Shaping a nanobody against a bacterial aspartyl protease

The starting design was a 121-residue nanobody that could not be placed with confidence anywhere on its target, a bacterial aspartyl protease. All structures and binding effects described here were computed, not measured.

Target sequence: MGITKVPLLVKNPAKPKKVFFAKFLVDSGATHTVVPSTELKKLGIRPQGTEDFLLADGKIISRKVGTALFEYKGIERGAPVLFGEKGDDLLLGIFTLEALGLSLDPLKRKLYKATLRI

Starting nanobody: QVQLVESGGGLVQAGGSLRLSCTASGYTSDDYIGAWYRQAPGKERELVAAILYSGEKIYADSVKGRFTISRDNTKNTVSLQMDSLKPEDTAVYYCNAIYDNDGGVDADEFWGQGTQVTVSS

Co-folded model of the target and the binder:
């Protein structure tokens, strides 16, 4: 997977004045954006359930999941967020990319605005 | 090629102030994120402050109310005003810049060499 990082703001929809800023590794193989559990707690985002995830090496892990607002270059959208544990990377997953209306061009390693479909 | 040069570090008494400056040379644009990070001995590098593409400012909780980030695009400079300094602010401070390269995914990221800030009690 390419080593491409994108700066994002992460916010709580209920308390949007508090933000978490970090650079996230774009990972088209990940469904959920991964944010450190400690940072989501500081934002006041509560878990809404637990999901199992299959890692690239075949290992299955369980993580808490919630909802966050993500902002990229002034565009703010809600998407599922995974409560990252120690050792987890900060990943930007496909659910957040699609919520922001973005697609990754794998040849140029660039995000572009995707045509919206219904 | 962008090069970042930090200045303004040094030794200061607790309660004092310092102003760090980071000046970019080479290709630059107004569409970038400027940031300051710091690293104390034996610790990981941590974000101190950032000023985003829009001009929105982000601060670590430990420095809110004491530090102020600013940007002067006419001088290609990002500054960090550090007031009410504490011994725990002692670290090497690094300037970081991320320039938009038509999509943001492979944005050009640059780091300065670092400038030492030492706060004595």
């Amino acid at each position: 997977m390419g080593i491409t990082k994108v700066p994002l703001l992460v916010k709580n929809p209920a308390k949007p004045k508090k933000v978490f800023f970090a650079k996230f590794l774009v990972d088209s193989g990940a469904t959920h954006t991964v944010v450190p559990s400690t940072e989501l707690k500081k934002l006041g985002i509560r878990p809404q359930g637990t999901e199992d995830f299959l890692l690239a090496d075949g290992k299955i892990i369980s993580r808490k999941v919630g909802t966050a607002l993500f902002e990229y270059k002034g565009i703010e959208r809600g998407a599922p967020v995974l409560f990252g544990e120690k050792g987890d990377d900060l990943l930007l997953g496909i659910f957040t990319l699609e919520a922001l209306g973005l697609s990754l061009d794998p040849l140029k390693r660039k995000l572009y605005k995707a045509t919206l479909r219904i | 090629q962008v090069q970042l040069v930090e200045s303004g570090g040094g030794l200061v008494q607790a309660g004092g102030s310092l102003r760090l400056s980071c000046t970019a040379s080479g290709y630059t644009s107004d569409d970038y994120i400027g940031a300051w990070y710091r690293q104390a001995p034996g610790k990981e590098r941590e974000l101190v402050a950032a000023i985003l593409y829009s001009g929105e400012k982000i601060y670590a909780d430990s420095v809110k109310g004491r530090f102020t980030i600013s940007r002067d695009n006419t001088k290609n400079t990002v500054s960090l005003q550090m007031d009410s300094l504490k011994p725990e602010d002692t670290a090497v401070y690094y300037c970081n810049a991320i320039y938009d390269n038509d999509g943001g995914v492979d944005a050009d990221e640059f780091w300065g060499q670092g400038t030492q800030v030492t706060v004595s009690s």

Residues are numbered sequentially along each chain, not by an antibody scheme.

Trial 1 introduced N101S/D106P into CDR3, and the design ranked better. The nanobody now had a defined pose, with its Pro106 against target Thr4 and Lys110, while its Ser101 made no lasting contact. Proline may have helped by stiffening the loop, although the two mutations were not separated. Both were carried forward.

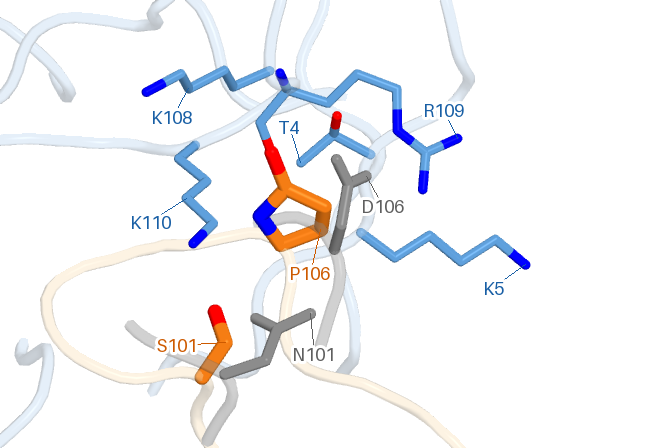
N101S/D106P near target Thr4 and Lys110, with old side chains gray, new ones orange and target residues blue. Throughout, dashed lines are the polar contacts of just the one model drawn; a bond that most other predictions lack is treated as absent in the text.

In trial 2, S101A left predicted binding about the same and was not kept. Neither serine nor alanine touched the target steadily, so the hydroxyl seemed dispensable. Nearby, binder Val105 lost contact with target Tyr72, and binder Pro106 with target Thr4, at no evident cost.

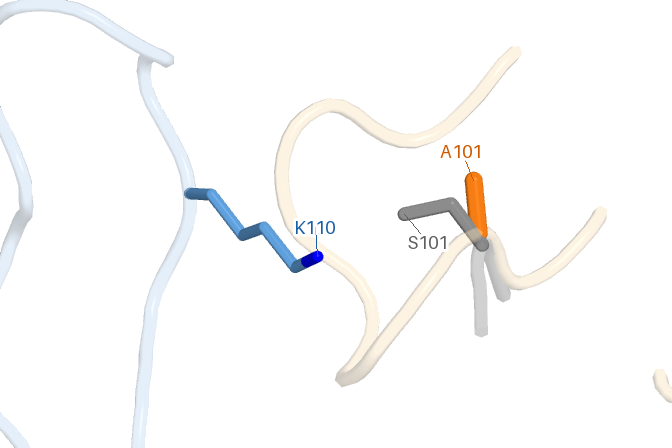
S101A, shown with target Lys110.

Trial 3, L52F/G103S, ranked far lower than the best design so far, and its pose became uncertain. Leu52 in CDR2 had rested on target Leu9 and Phe21, whereas binder Gly103 had no steady partner. Phenylalanine may have been too bulky for that hydrophobic patch, but an effect of serine on the loop could not be excluded.

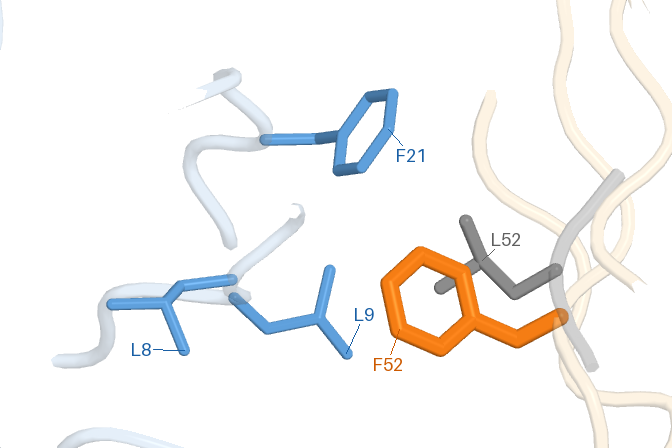
L52F beside target Leu9 and Phe21.

With Y53L/G104R in trial 4, predicted binding was far weaker. Binder Tyr53 had lain against target Lys73, and binder Gly104 had grazed target Tyr72 and Leu111; the variant had no reliable placement. Losing the aromatic ring could have been responsible, as could bringing a large positive side chain to a lysine-rich surface.

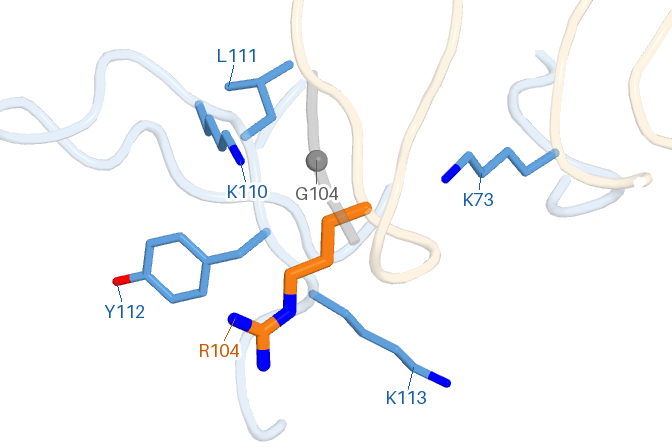
G104R among target Lys73, Lys110, Leu111 and Lys113.

Trial 5 combined D100M/G103N and ranked far worse, leaving no trustworthy pose. It removed the salt bridge from binder Asp100 to target Lys73 and replaced the flexible Gly103, which had no stable contact. Either change might have unsettled CDR3.

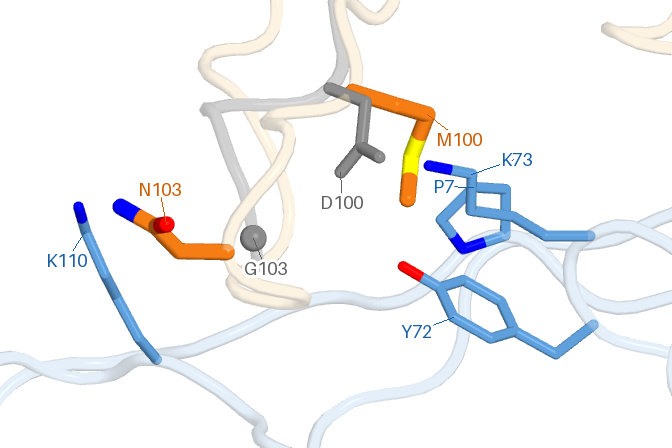
D100M/G103N laid onto the earlier pose, with target Pro7, Tyr72 and Lys73.

The N96K/P106F variant of trial 6 was predicted to bind far more weakly and could not be positioned reliably. Binder Asn96 had hydrogen-bonded to target Lys23, so a lysine there would probably have faced a like charge. The second mutation also removed the proline that had met target Thr4 and Lys110.

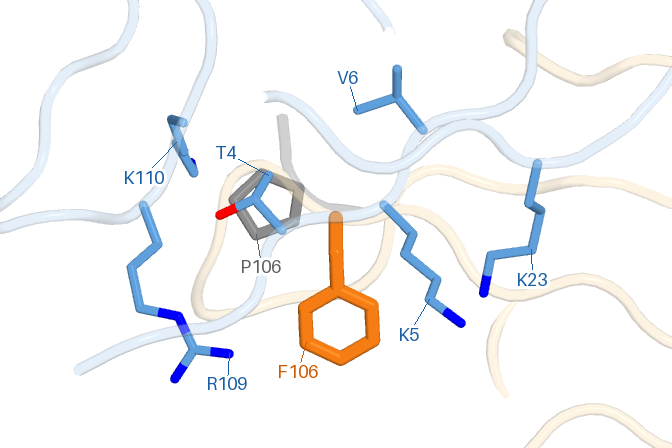
P106F near target Thr4, Lys23 and Lys110.

Trial 7, Y53I/P106W, ranked far lower. Binder Tyr53 had contacted target Lys73, and binder Pro106 target Thr4 and Lys110, but no dependable pose remained. The result echoed the earlier pairs that put an aliphatic residue at 53 or a large ring at 106, without isolating either.

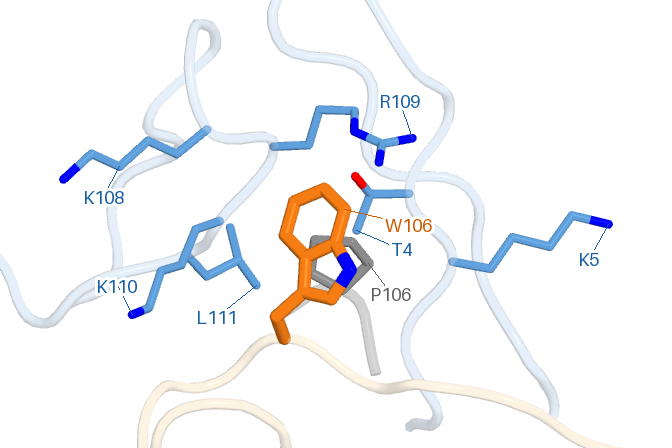
P106W with target Thr4, Lys5 and Lys110.

In trial 8, D102S/V105T was predicted to bind worse. Binder Val105 had nestled among target Val6, Tyr72 and Leu111 and shared a backbone hydrogen bond with that leucine. Threonine, similar in shape but polar, touched only target Lys110. Binder position 102 merely lost a glancing contact with the same lysine, making the valine change the likelier cause.

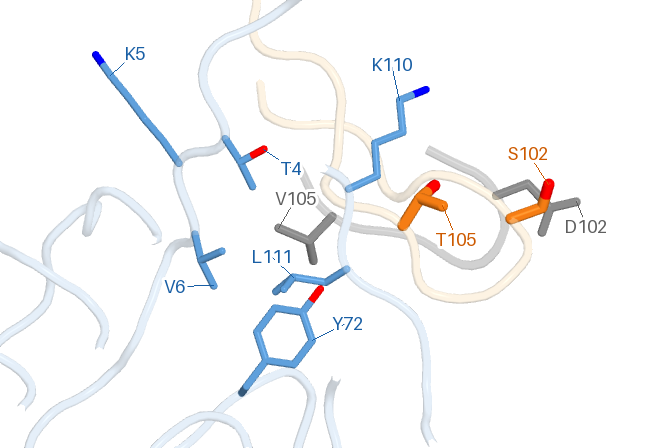
D102S/V105T with target Val6, Tyr72, Lys110 and Leu111.

Trial 9 made Y53W/I98F, and predicted binding was stronger. In CDR2, Trp53 kept the contact with target Lys73 and added target Tyr72. In CDR3, Phe98 retained target Pro7 and Lys23 and also reached target Lys5. Broad rings can lie along proline and the hydrocarbon stems of lysines, which plausibly suited both sites. Meanwhile binder Pro106 left target Thr4 and replaced binder Val105 against target Tyr72. Both mutations joined the best design so far.

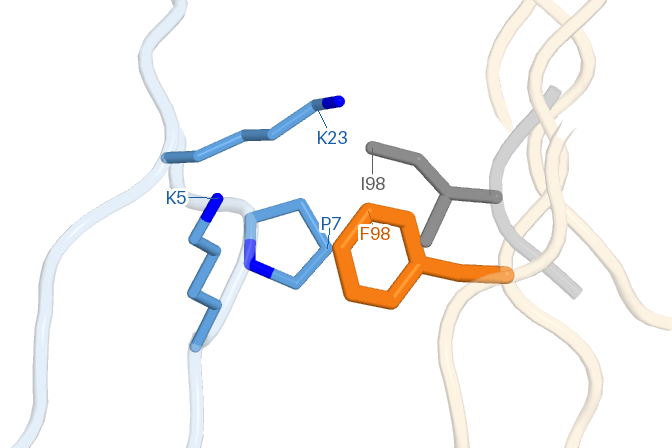
I98F beside target Lys5, Pro7 and Lys23.

I33Y/G104W, in trial 10, ranked lower. Ile33 in CDR1 had touched target Pro7 and Phe21, but tyrosine kept only the latter. Binder Gly104 had brushed target Tyr72 and Lys73, whereas tryptophan spread over target Asp105, Lys108, Lys110, Leu111 and Tyr112. Binder Val105 took back target Tyr72 from Pro106 and regained its backbone bond to target Leu111. The added contacts apparently did not offset the disturbance to existing ones.

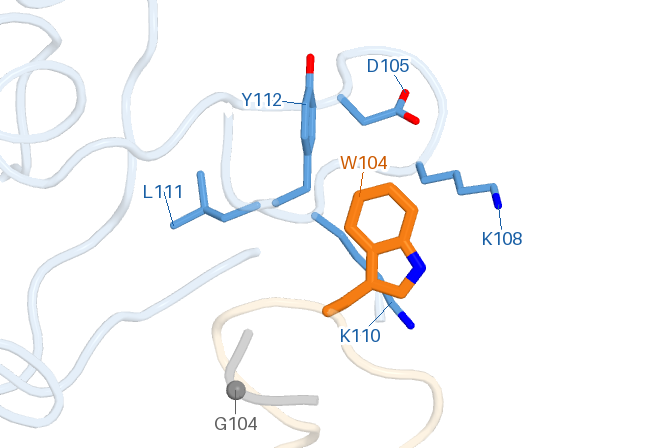
G104W with target Asp105, Lys110 and Tyr112, the old binder laid onto the new pose.

For L52F/F98E in trial 11, predicted binding was far weaker, and the pose was no longer well defined. Glutamate might have been expected to suit target Lys5 and Lys23, but it removed the ring that had covered them and target Pro7. Phenylalanine again replaced the leucine facing target Leu9 and Phe21, so the cause remained ambiguous.

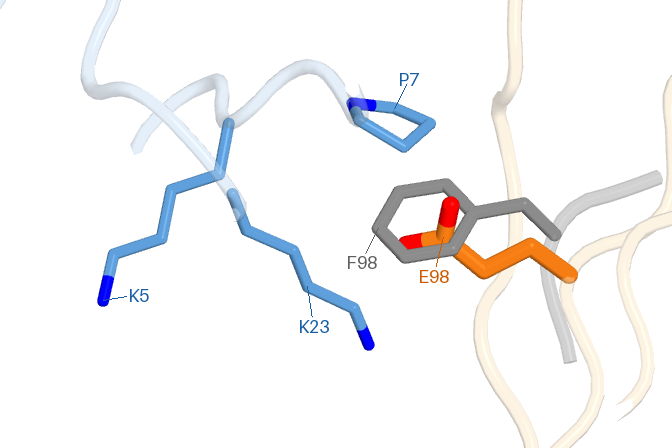
F98E near target Lys5, Pro7 and Lys23.

Trial 12, L52I/V105E, ranked about the same and was set aside. Binder Ile52 preserved the contacts with target Leu9 and Phe21. Position 105 exchanged packing against target Leu111 and Tyr112 for a backbone hydrogen bond to that tyrosine. Binder Trp53 gained target Leu9 and a hydrogen bond to target Glu71, while binder Phe98 lost target Lys5. Gains and losses may have cancelled.

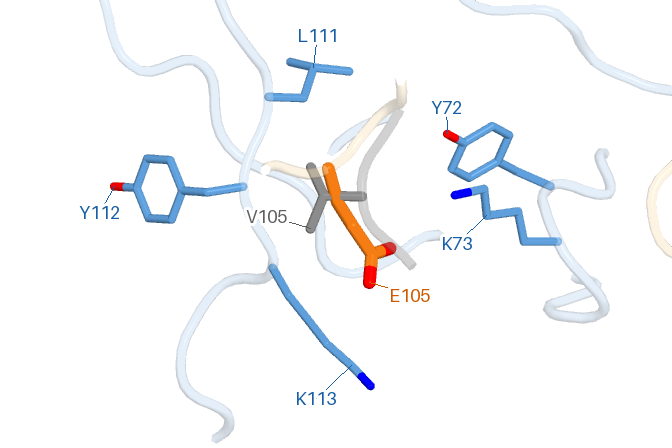
V105E with target Leu111, Tyr112 and Lys113.

Trial 13 tested W53L alone, and the variant was predicted to bind more weakly. Leucine still reached target Lys73 but not Tyr72, and the salt bridge from binder Asp31 to that lysine disappeared. This suggested that the large ring mattered both for its own packing and for supporting a neighboring interaction.

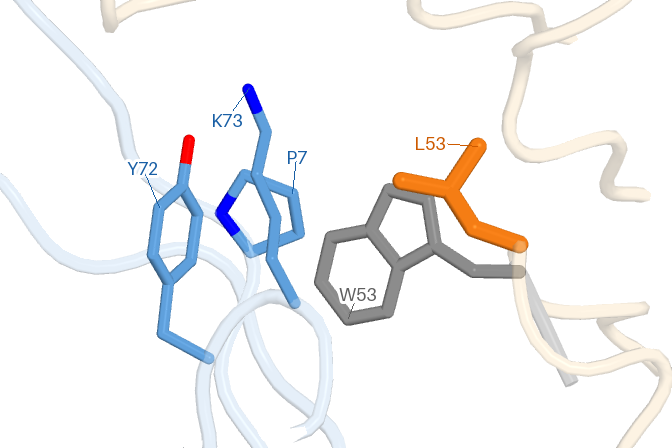
W53L beside target Pro7, Tyr72 and Lys73.

G103Y made little difference to the ranking in trial 14 and was not retained. Glycine had only skimmed target Lys113, whereas tyrosine lay against target Leu102, Tyr112 and Lys113. Binder Gly104 gained a backbone hydrogen bond to target Leu111, but binder Pro106 lost target Tyr72, perhaps offsetting the new contacts.

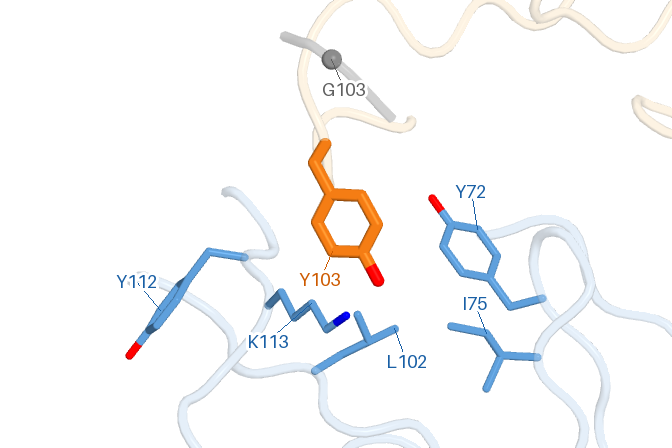
G103Y with target Leu102, Tyr112 and Lys113, the old binder laid onto the new pose.

In trial 15, the CDR2 mutation E56R ranked higher and was carried forward. Glutamate had scarcely reached target Leu9. Arginine lay against target Val19 and hydrogen-bonded to the backbone of target Lys17, and binder Asp61 gained a salt bridge to target Lys42. Its length and hydrogen-bond donors probably let it extend the interface despite the lysines nearby.

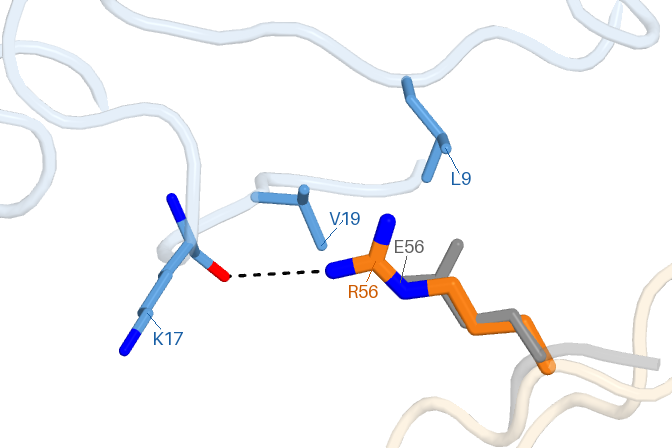
E56R near target Leu9, Lys17 and Val19.

Trial 16, R56W/F98L, was predicted to bind far worse. Binder Trp56 lacked arginine's bond to target Lys17 and only grazed target Leu9 and Val19. Binder Leu98 touched target Pro7 and Lys23, where phenylalanine in the best design so far touched Lys5 and Pro7. Binder Asp100 also lost a hydrogen bond to target Tyr72, and binder Pro106 its contact with target Val6. Either mutation could have contributed.

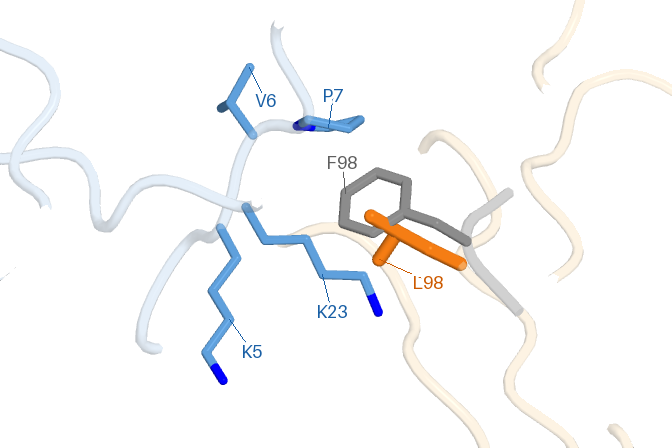
F98L with target Lys5, Pro7 and Lys23.

With D100F in trial 17, the nanobody was predicted to bind more tightly, and the mutation was kept. Aspartate had formed a hydrogen bond to target Tyr72 and a salt bridge to target Lys73. Phenylalanine instead packed against both and against target Pro7, although binder Tyr37 stopped packing on target Lys23. Burying a ring apparently outweighed the polar bonds. The poor ranking in trial 5 may therefore have reflected methionine's lack of a ring, or the accompanying G103N.

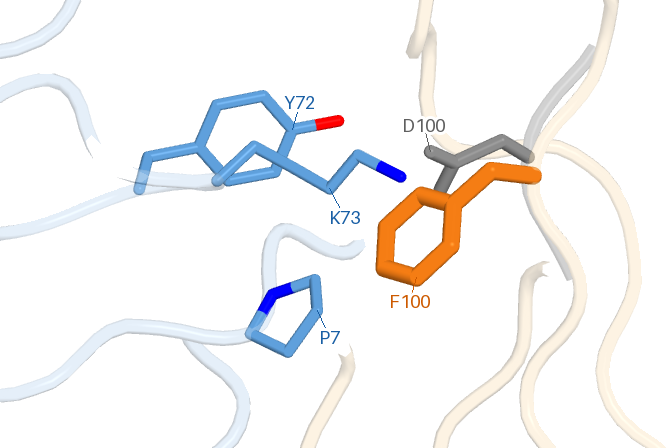
D100F beside target Pro7, Tyr72 and Lys73.

Trial 18, D102A, left predicted binding essentially unchanged and was not adopted. Neither side chain held a steady contact with the target, so the charge seemed to contribute little.

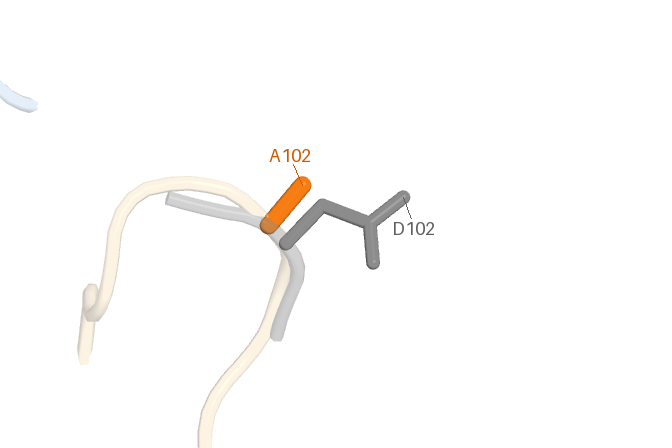
D102A, with no target residue close enough to be drawn.

The best design overall came from trial 17 and carried Y53W/E56R/I98F/D100F/N101S/D106P. It ranked far better than the start, and its interface was predicted with confidence.

Final nanobody: QVQLVESGGGLVQAGGSLRLSCTASGYTSDDYIGAWYRQAPGKERELVAAILWSGRKIYADSVKGRFTISRDNTKNTVSLQMDSLKPEDTAVYYCNAFYFSDGGVPADEFWGQGTQVTVSS

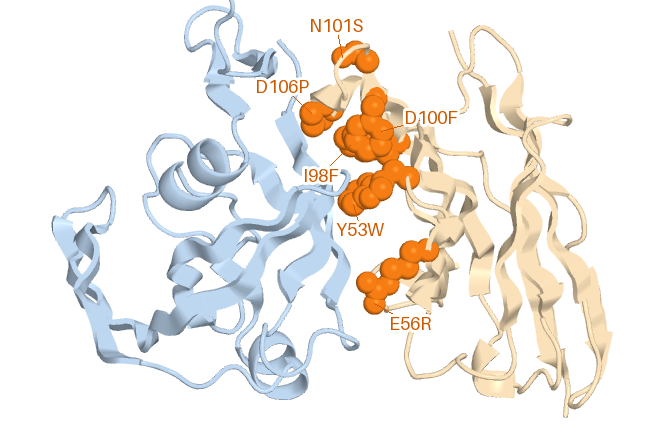
The final complex, with the target pale blue, the binder pale orange and side chains that differ from the start as orange spheres.

Against this target, the predictions favored aromatic rings at binder positions 53, 98 and 100, covering target Pro7, Tyr72 and the neighboring lysines. Single mutations supported Trp53 and Phe100, while the evidence for Phe98 came from pairs. Binder Ile33, Ala50, Leu52 and Ile58 supplied aliphatic packing around target Phe21, and binder Val105 and Pro106 met the region around target Leu111. Arginine was preferred to glutamate at binder position 56, where it finally rested on target Val19, though close to the like charge of target Lys11. Polar contacts completed the site: binder Asp31 paired with target Lys73, binder Glu109 paired with target Lys5 and Lys23, and binder Tyr37 and Asn96 hydrogen-bonded to target Lys23.

The predictions offered little reward for changing binder Ser101, Asp102 or Gly103, and they disfavored leucine at 53. With the caution due to paired mutations, they also argued against large rings at 33, 52, 56, 104 and 106, positive charges at 96 and 104, threonine at 105, and giving up the ring at 98.